# Substitutions in a minibinder for a Uma2 family endonuclease

The target is a Uma2 family endonuclease from a Terriglobia bacterium.

Target sequence: MSTTALVTSEQYLALPDEFDRSGNRIKDELIGGEIVRMALPSNRHDRIKNLINQLLILYLASHQELGLESLVEMGAEVTKHDVFVPNVSVVKHDRQTSEARVFQGAPDLAIEVVSPSDSASHLKAKVDAYLKNGSQTVWVVYPDTRSVVVHSGDSAREFKADQKIEDPLLPDFFTPVSTFFNLT

Starting minibinder: PPEGETEEEQRERNRRWRRRLGRMETFPEYKRELDRILERYGDDPEDRRVLRGIYIDWLHEYNAAQQ

Backbone model:
């Protein structure tokens, strides 16, 4: 077997788009120089993502002094070997670049909703890269256990379904974690 | 792709793409030629899938040679 050399973000971003038989764009990420195909999200995964974003939009609308906005599925060039697509991200308004295909650098908050197809090693690599390259916090959302782990610097704090999430970027957000999974 | 193209004609076109793109010696050179081909053929999902595969194969060889 030949050794696979690292793919750069420039090489990755030049990839021709690929579409499945239904016409949906097949998505991928660049993780540590490896092109990783993303599985199609389940309905459940998409609804959790949408609920989290809806709650953030409502919160940010009443906290405009924070100068933050949420983005859904916005690609981010985190390093020359890392191009990620967090399910939801929160960024300060003054960091937005209007003409770039992807957000430049790690978002201030990255939110990853775990799916069964995710590799634990890839998830860890993404969390580490986000935090090293400018994210204040990273949320890893676990649908199967209805919990969220908030990563910050060298620490991580788990919030279970009956607890209210806490993030210093989002003062007074205090939303019960169970609310993210209210799919009834 | 041309209307009425046979599967064999498409396979021959795919082989021509692979040969032509495979001759490129640098990434900027490759990207310019790939973009030119995509300008003509990029509206077809199957052509994009093939060209994506050709590019990925080239990247593996190109990046390995840079080490």
């Amino acid at each position: 077997m030949s050794t696979t050399a690292l793919v750069t973000s420039e090489q990755y971003l030049a990839l021709p788009d690929e579409f499945d038989r239904s016409g949906n764009r097949i998505k991928d990420e660049l993780i540590g120089g490896e092109i990783v195909r993303m599985a199609l999200p389940s309905n459940r995964h998409d609804r959790i993502k949408n609920l989290i974003n809806q709650l953030l939009i409502l919160y940010l609308a009443s906290h405009q002094e924070l100068g933050l906005e949420s983005l859904v599925e916005m690609g981010a060039e985190v390093t020359k070997h890392d191009v990620f697509v967090p399910n939801v991200s929160v960024v300060k308004h003054d960091r937005q670049t209007s003409e770039a295909r992807v957000f430049q650098g790690a978002p201030d908050l990255a939110i990853e909703v775990v799916s069964p197809s995710d590799s634990a090693s890839h998830l860890k690599a993404k969390v580490d890269a986000y935090l090293k390259n400018g994210s204040q916090t990273v949320w890893v959302v676990y649908p199967d256990t209805r919990s969220v782990v908030v990563h910050s610097g060298d620490s991580a704090r788990e919030f279970k379904a009956d607890q209210k999430i806490e993030d210093p970027l989002l003062p007074d957000f205090f939303t019960p974690v169970s609310t993210f999974f209210n799919l009834t | 792709p041309p209307e009425g193209e046979t599967e064999e004609e498409q396979r021959e076109r795919n082989r021509r793409w692979r040969r032509r793109l495979g001759r490129m010696e640098t990434f900027p050179e490759y990207k310019r030629e790939l973009d030119r081909i995509l300008e003509r053929y990029g509206d077809d999902p199957e052509d994009r899938r093939v060209l994506r595969g050709i590019y990925i194969d080239w990247l593996h060889e190109y990046n390995a040679a840079q080490q």

Every structure and binding outcome discussed here comes from computational prediction, and none has been measured.

## Trial 1: R49Y/Y62A

Problem: The template, meaning the best design so far, is at first the starting minibinder. In its helix 3, R49 rests against target E18 and Y62 grazes target Q11. What does R49Y/Y62A do?

Solution: Predicted binding is much weaker, and the variant has no reliable placement on the target. Removing a positive charge beside acidic E18 may be costly, though the lost ring at 62 could also matter.

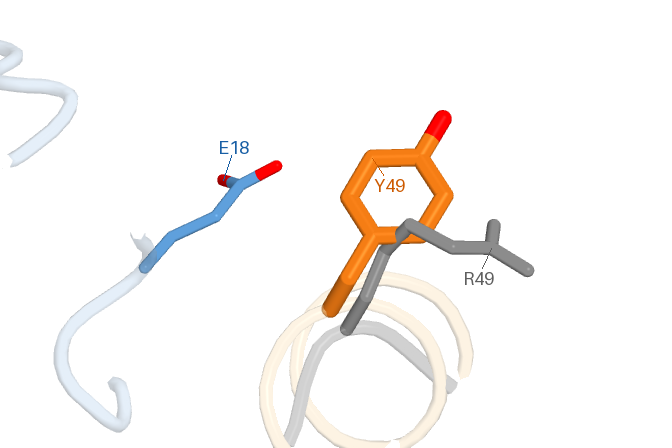
R49Y beside target E18, with the old side chain gray, the new one orange and the target blue. These views use one predicted model apiece and draw its polar contacts as dashes; the text follows the consensus of the predictions, so the two can differ.

## Trial 2: R48F/Y55L

Problem: Also in helix 3, binder R48 hydrogen-bonds to the backbone of target D17 and leans on target F19. Binder Y55 bonds to the backbone of target Q11 and covers target A14 and L15. How does R48F/Y55L fare?

Solution: It is expected to hurt greatly, leaving no trustworthy complex. Neither new side chain can form hydrogen bonds, which may be the reason.

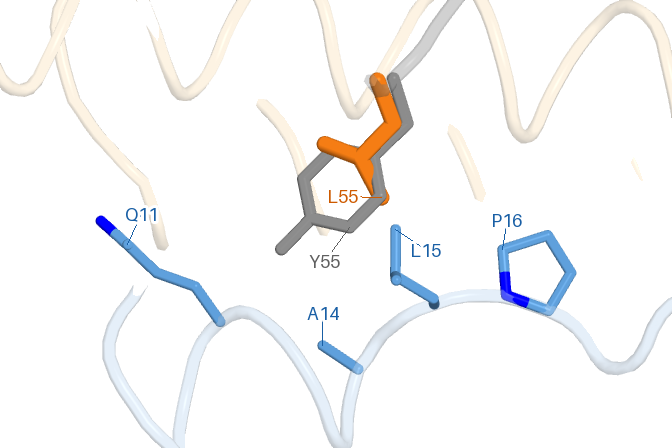
Y55L with target Q11, A14, L15 and P16.

## Trial 3: K31V/Y55F

Problem: Binder K31, in helix 2, touches target A14, as does Y55, whose hydroxyl bonds to the backbone of target Q11. What follows when K31V/Y55F shortens the first and removes the hydroxyl from the second?

Solution: The pair is predicted to boost binding and enters the template. F55 gives up the hydrogen bond but stays against target A14 and L15, while V31 only brushes A14. Binder F27 now reaches target A14 and binder I56 reaches target I35, although binder R52 stops packing against target P16. Better nonpolar packing may outweigh the lost bond, but neither substitution can take sole credit.

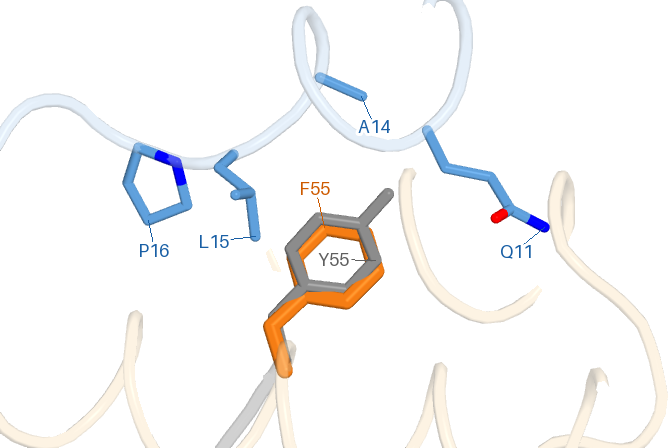
Y55F with target Q11, A14, L15 and P16.

## Trial 4: L34I/N63V

Problem: Binder L34, in helix 2, lies against target P16. N63, in helix 3, hydrogen-bonds to target Q11 and the backbone of target L6. What is the effect of L34I/N63V?

Solution: Affinity is expected to be sharply reduced, and no dependable binding mode emerges. Valine cannot replace asparagine's hydrogen bonds, and both new residues branch near the backbone, which may suit these helices poorly.

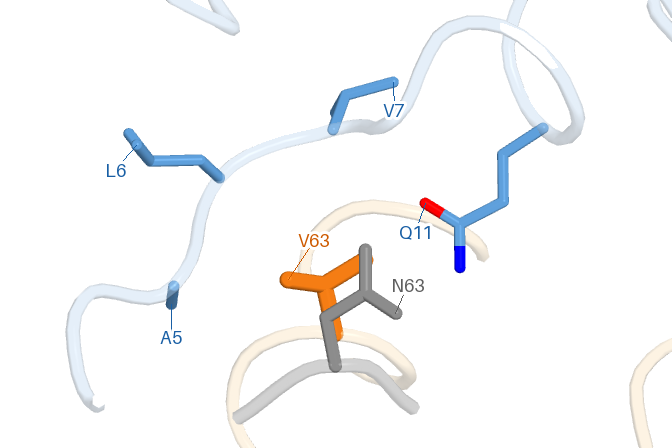
N63V with target A5, L6, V7 and Q11.

## Trial 5: R48V/L59H

Problem: Binder R48 engages target D17 and F19, while L59, farther along helix 3, sits against target Q11. Does R48V/L59H help or hurt?

Solution: It is expected to hurt badly, with the binder's position left uncertain. Valine cannot bond to the D17 backbone, and polar histidine may fit less well than leucine.

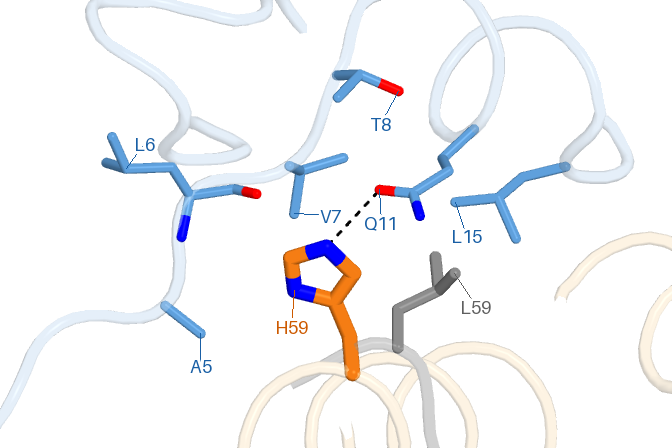
L59H with target A5, L6, V7, T8, Q11 and L15.

## Trial 6: R20E/E61R

Problem: Binder R20 in helix 1 and E61 in helix 3 make no lasting contact with the target. What happens when R20E/E61R reverses both charges?

Solution: Predicted binding is stronger, and both substitutions are carried forward. Neither new residue steadily touches the target, but binder R52 regains its packing against target P16. An indirect effect through the binder's charge distribution is possible; the contacts do not establish a cause.

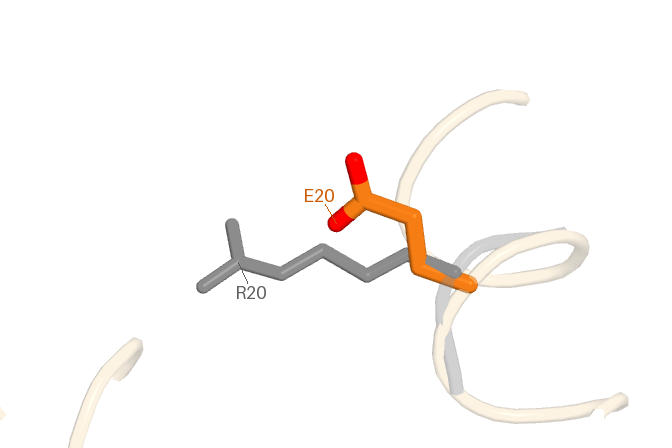
R20E, with no target residue near enough to draw.

## Trial 7: L59A/A64V

Problem: In helix 3, binder L59 meets target Q11 and A64 skims target A5. What comes of shrinking one and enlarging the other with L59A/A64V?

Solution: This is predicted to diminish binding severely, and no convincing complex forms. Both variants lacking L59 fare poorly, suggesting that its packing matters, although each carries another substitution.

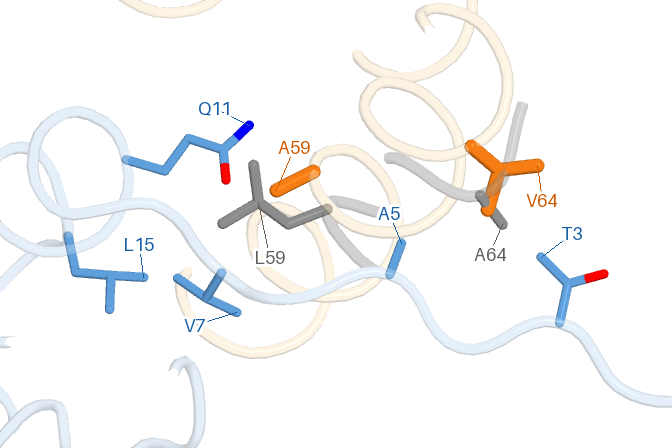
L59A/A64V with target T3, A5, V7, Q11 and L15.

## Trial 8: N14H/I54F

Problem: Neither binder N14 in helix 1 nor I54 in helix 3 consistently touches the target. What does N14H/I54F do by placing rings there?

Solution: It is expected to enhance affinity, so the variant becomes the template. The new rings make no steady target contact either, and binder L38 eases away from target P16. These contacts do not explain the gain.

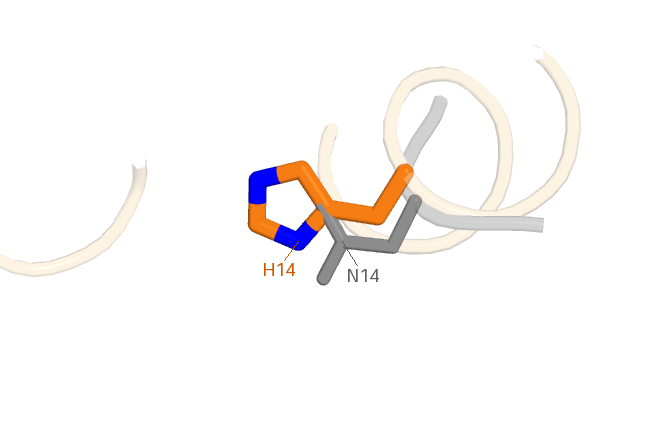
N14H, with no target residue close enough to show.

## Trial 9: R48F/Q67A

Problem: Binder R48 bonds to the backbone of target D17 and contacts target F19. Q67, in the binder's tail, rests on target A5. How does R48F/Q67A compare with the template?

Solution: Its predicted binding is weaker. F48 still meets F19, joined by binder P45, but the D17 bond is gone and A67 has no stable partner. The added packing apparently cannot repay those losses. Since a complex survives here, Y55L may have contributed to the larger drop in trial 2, though the templates differ.

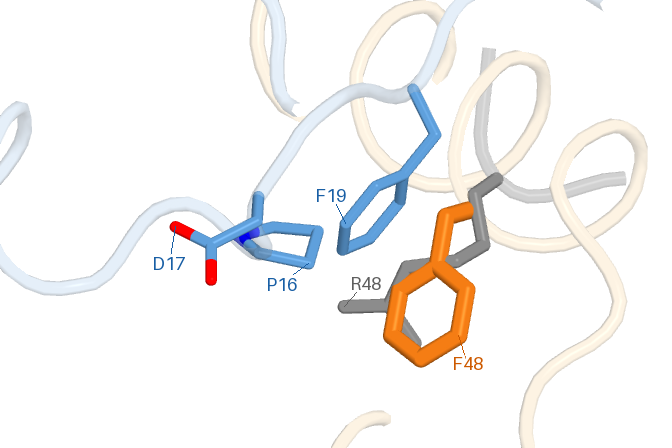
R48F with target P16, D17 and F19.

## Trial 10: L51R/F55Y

Problem: In helix 3, binder L51 lightly touches target P16, and F55 covers target A14 and L15. What results when L51R/F55Y adds a charge and restores the hydroxyl?

Solution: Predicted binding becomes far weaker, with no reliable docking arrangement. Tyrosine at 55 permits a complex in the starting design, so suspicion falls partly on arginine crowding a nonpolar patch.

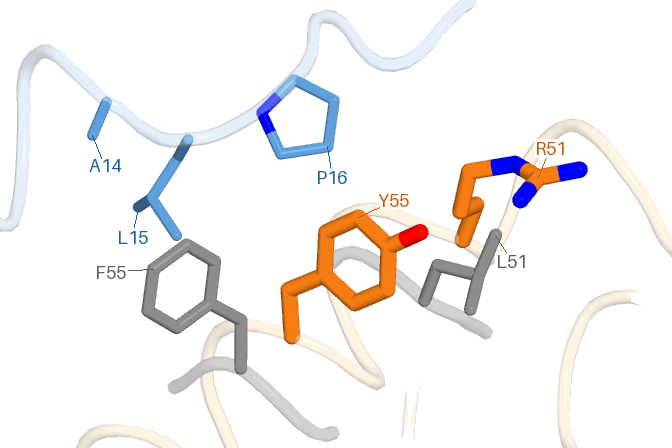
L51R/F55Y with target A14, L15 and P16.

## Trial 11: R52W/F55N

Problem: Binder R52, in helix 3, lies along target L15, P16 and E18, hydrogen-bonds to the P16 backbone and forms a salt bridge with target D28. Binder F55 covers target A14 and L15. What does R52W/F55N bring?

Solution: A large reduction in affinity is expected, and the binder cannot be placed with confidence. Tryptophan cannot form the salt bridge and asparagine offers little nonpolar surface, so both may contribute.

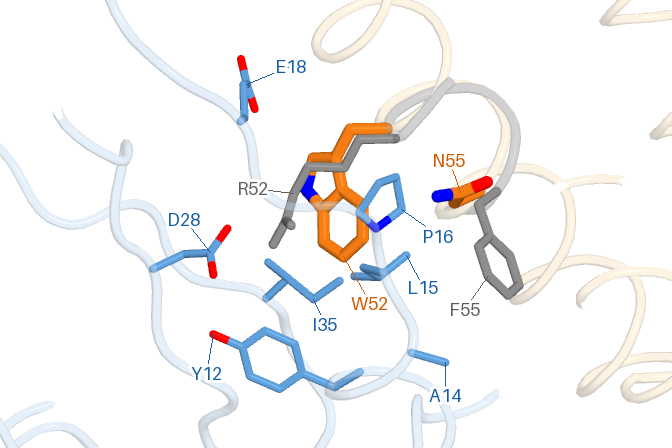
R52W/F55N overlaid on the template's pose, with target Y12, A14, L15, P16, E18, D28 and I35.

## Trial 12: Y62R/N63R

Problem: Binder Y62 grazes target Q11, while N63 touches target A5 and bonds to target Q11 and the backbone of target L6. How do the arginines of Y62R/N63R perform?

Solution: They are predicted to diminish binding greatly. R63 keeps the A5 contact but loses the hydrogen bonds, and R62 finds no steady partner. Asparagine's short amide probably supplies a geometry that neither long arginine nor nonpolar valine can match.

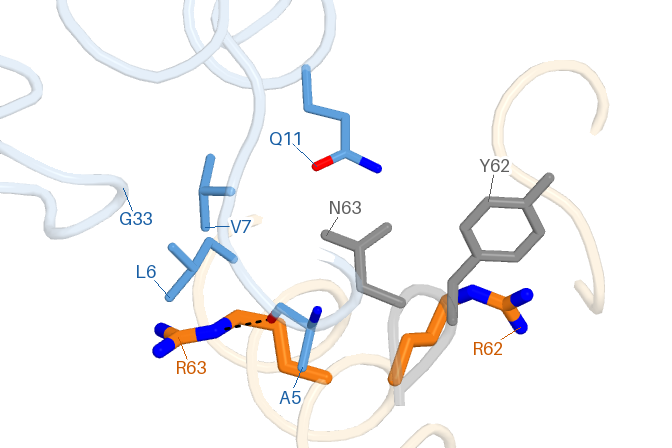
Y62R/N63R with target A5, L6, V7, Q11 and G33.

## Trial 13: L38K/F55W

Problem: Binder L38, in helix 2, just reaches target P16, and F55 lies over target A14 and L15. Which way does L38K/F55W move the prediction?

Solution: Predicted binding is much weaker, without a credible bound position. Tryptophan may be too bulky here, or lysine's charge may be unwelcome beside proline.

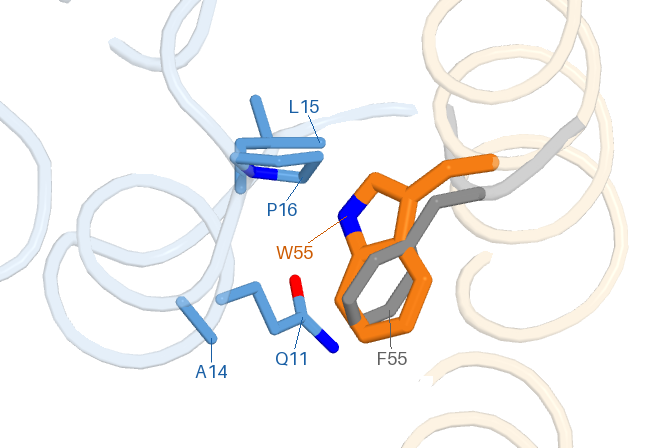
F55W with target Q11, A14, L15 and P16.

## Trial 14: H14Y/F27L

Problem: Binder H14 has no regular target contact, whereas F27, in helix 2, spans target E10, Q11 and A14. What happens with H14Y/F27L?

Solution: The pair is expected to hurt considerably. L27 retains E10 and Q11 but loses target A14, and binder Y14 makes no lasting contact. The ring's reach at 27 probably matters, though trial 8 cautions against dismissing position 14.

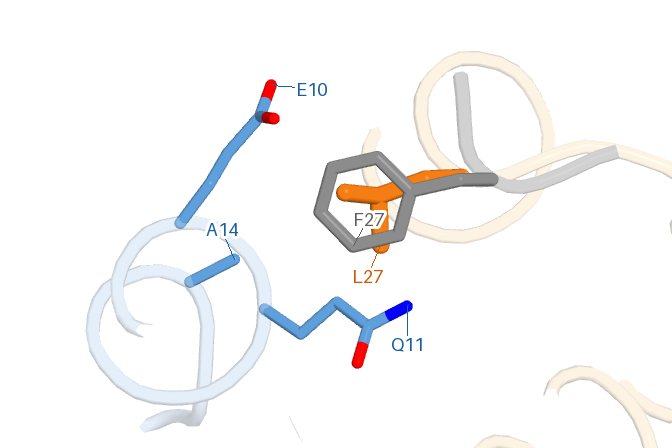
F27L with target E10, Q11 and A14.

## Trial 15: F55Y/H60F

Problem: Binder F55 contacts target A14 and L15, and H60, in the same helix, rests against target T4. What is the outcome of F55Y/H60F?

Solution: It is expected to reduce affinity substantially. Y55 keeps that packing, recovers the bond to the backbone of target Q11 and meets target P16, as does binder L38. However, F60 leaves T4 and only skims target A5, binder R49 loses target E18, and binder I56 loses target I35. Local gains seem to be outweighed by a poorer fit along helix 3, which either substitution could cause.

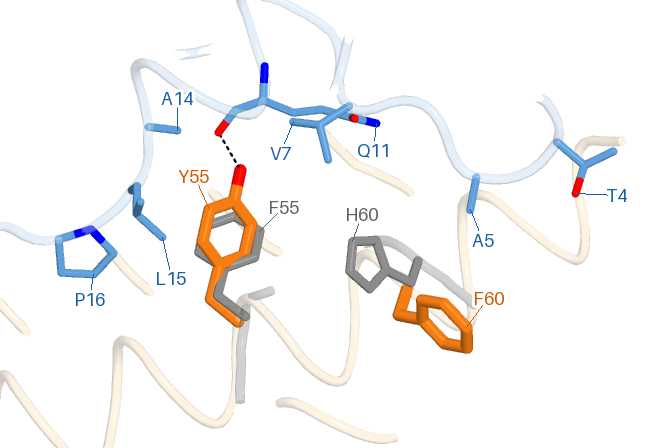
F55Y/H60F with target T4, A5, V7, Q11, A14, L15 and P16.

## Trial 16: F27N/R52S

Problem: Binder F27 covers target E10, Q11 and A14, while R52 engages target L15, P16, E18 and D28. How do the small polar residues of F27N/R52S fare?

Solution: They are predicted to diminish binding steeply, and the complex is left unresolved. Both remove packing surface, and serine cannot pair charges with D28, which together could account for the drop.

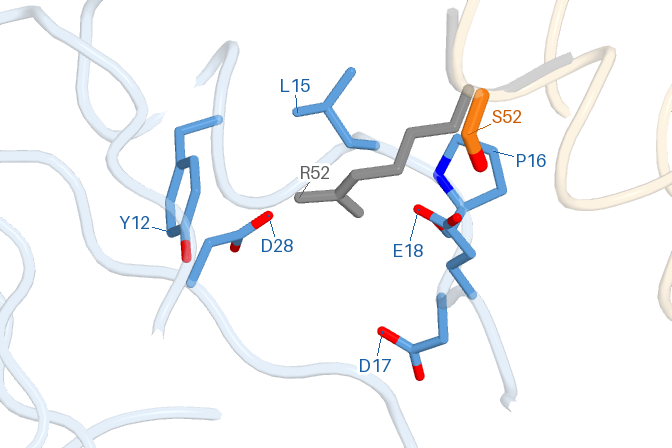
R52S overlaid on the template's pose, with target Y12, L15, P16, D17, E18 and D28.

## Trial 17: R52E/N63L

Problem: Binder R52 pairs with target D28 and bonds to the backbone of target P16. Binder N63 bonds to target L6 and Q11. What does R52E/N63L do?

Solution: Far weaker binding is predicted, with no dependable placement. Glutamate is probably repelled by target E18 and D28, and leucine's side chain cannot hydrogen-bond. Every replacement tried at 52 removes the positive charge, though none is tested alone.

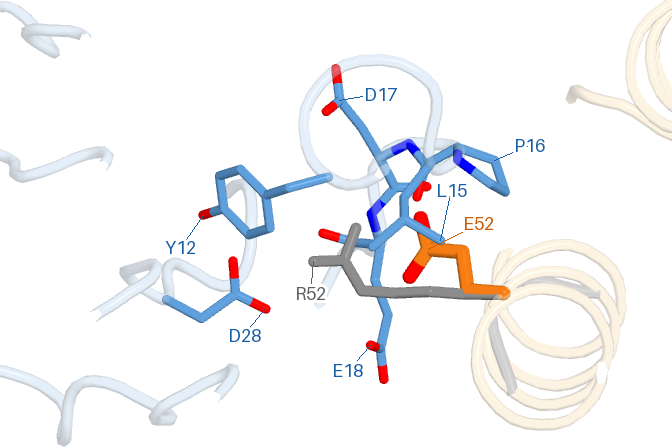
R52E overlaid on the template's pose, with target Y12, L15, P16, D17, E18 and D28.

## What this target wants from a binder

The best design is the template from trial 8, which combines K31V/Y55F, R20E/E61R and N14H/I54F. Its predicted binding is far stronger than the starting design's, and its interface is modelled with confidence.

Final sequence: PPEGETEEEQRERHRRWRRELGRMETFPEYVRELDRILERYGDDPEDRRVLRGFFIDWLHRYNAAQQ

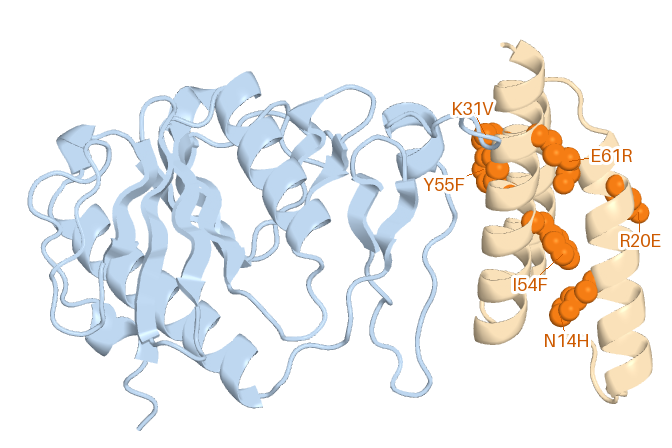
The final complex, with the target pale blue, the binder pale orange and side chains that differ from the start as orange spheres.

The predictions favor polar anchors along binder helix 3. Arginine at 48 reaches the backbone of target D17, arginine at 52 engages target D28 and the P16 backbone, and asparagine at 63 bridges target Q11 and the L6 backbone.

Around these, they favor nonpolar packing: phenylalanines at 27 and 55 over target A14 and its neighbors, leucines at 34 and 59 against target P16 and Q11 respectively, and isoleucine at 56 against target L15 and I35. Binder R49, H60 and Q67 add contacts with target E18, T4 and A5. Positions outside the interface can also improve predicted binding.

The predictions disfavor removing the anchors, shrinking F27, replacing L59 with a small or polar residue, or making position 55 smaller, bulkier or more polar. Because every trial pairs two substitutions, each of these preferences remains an inference.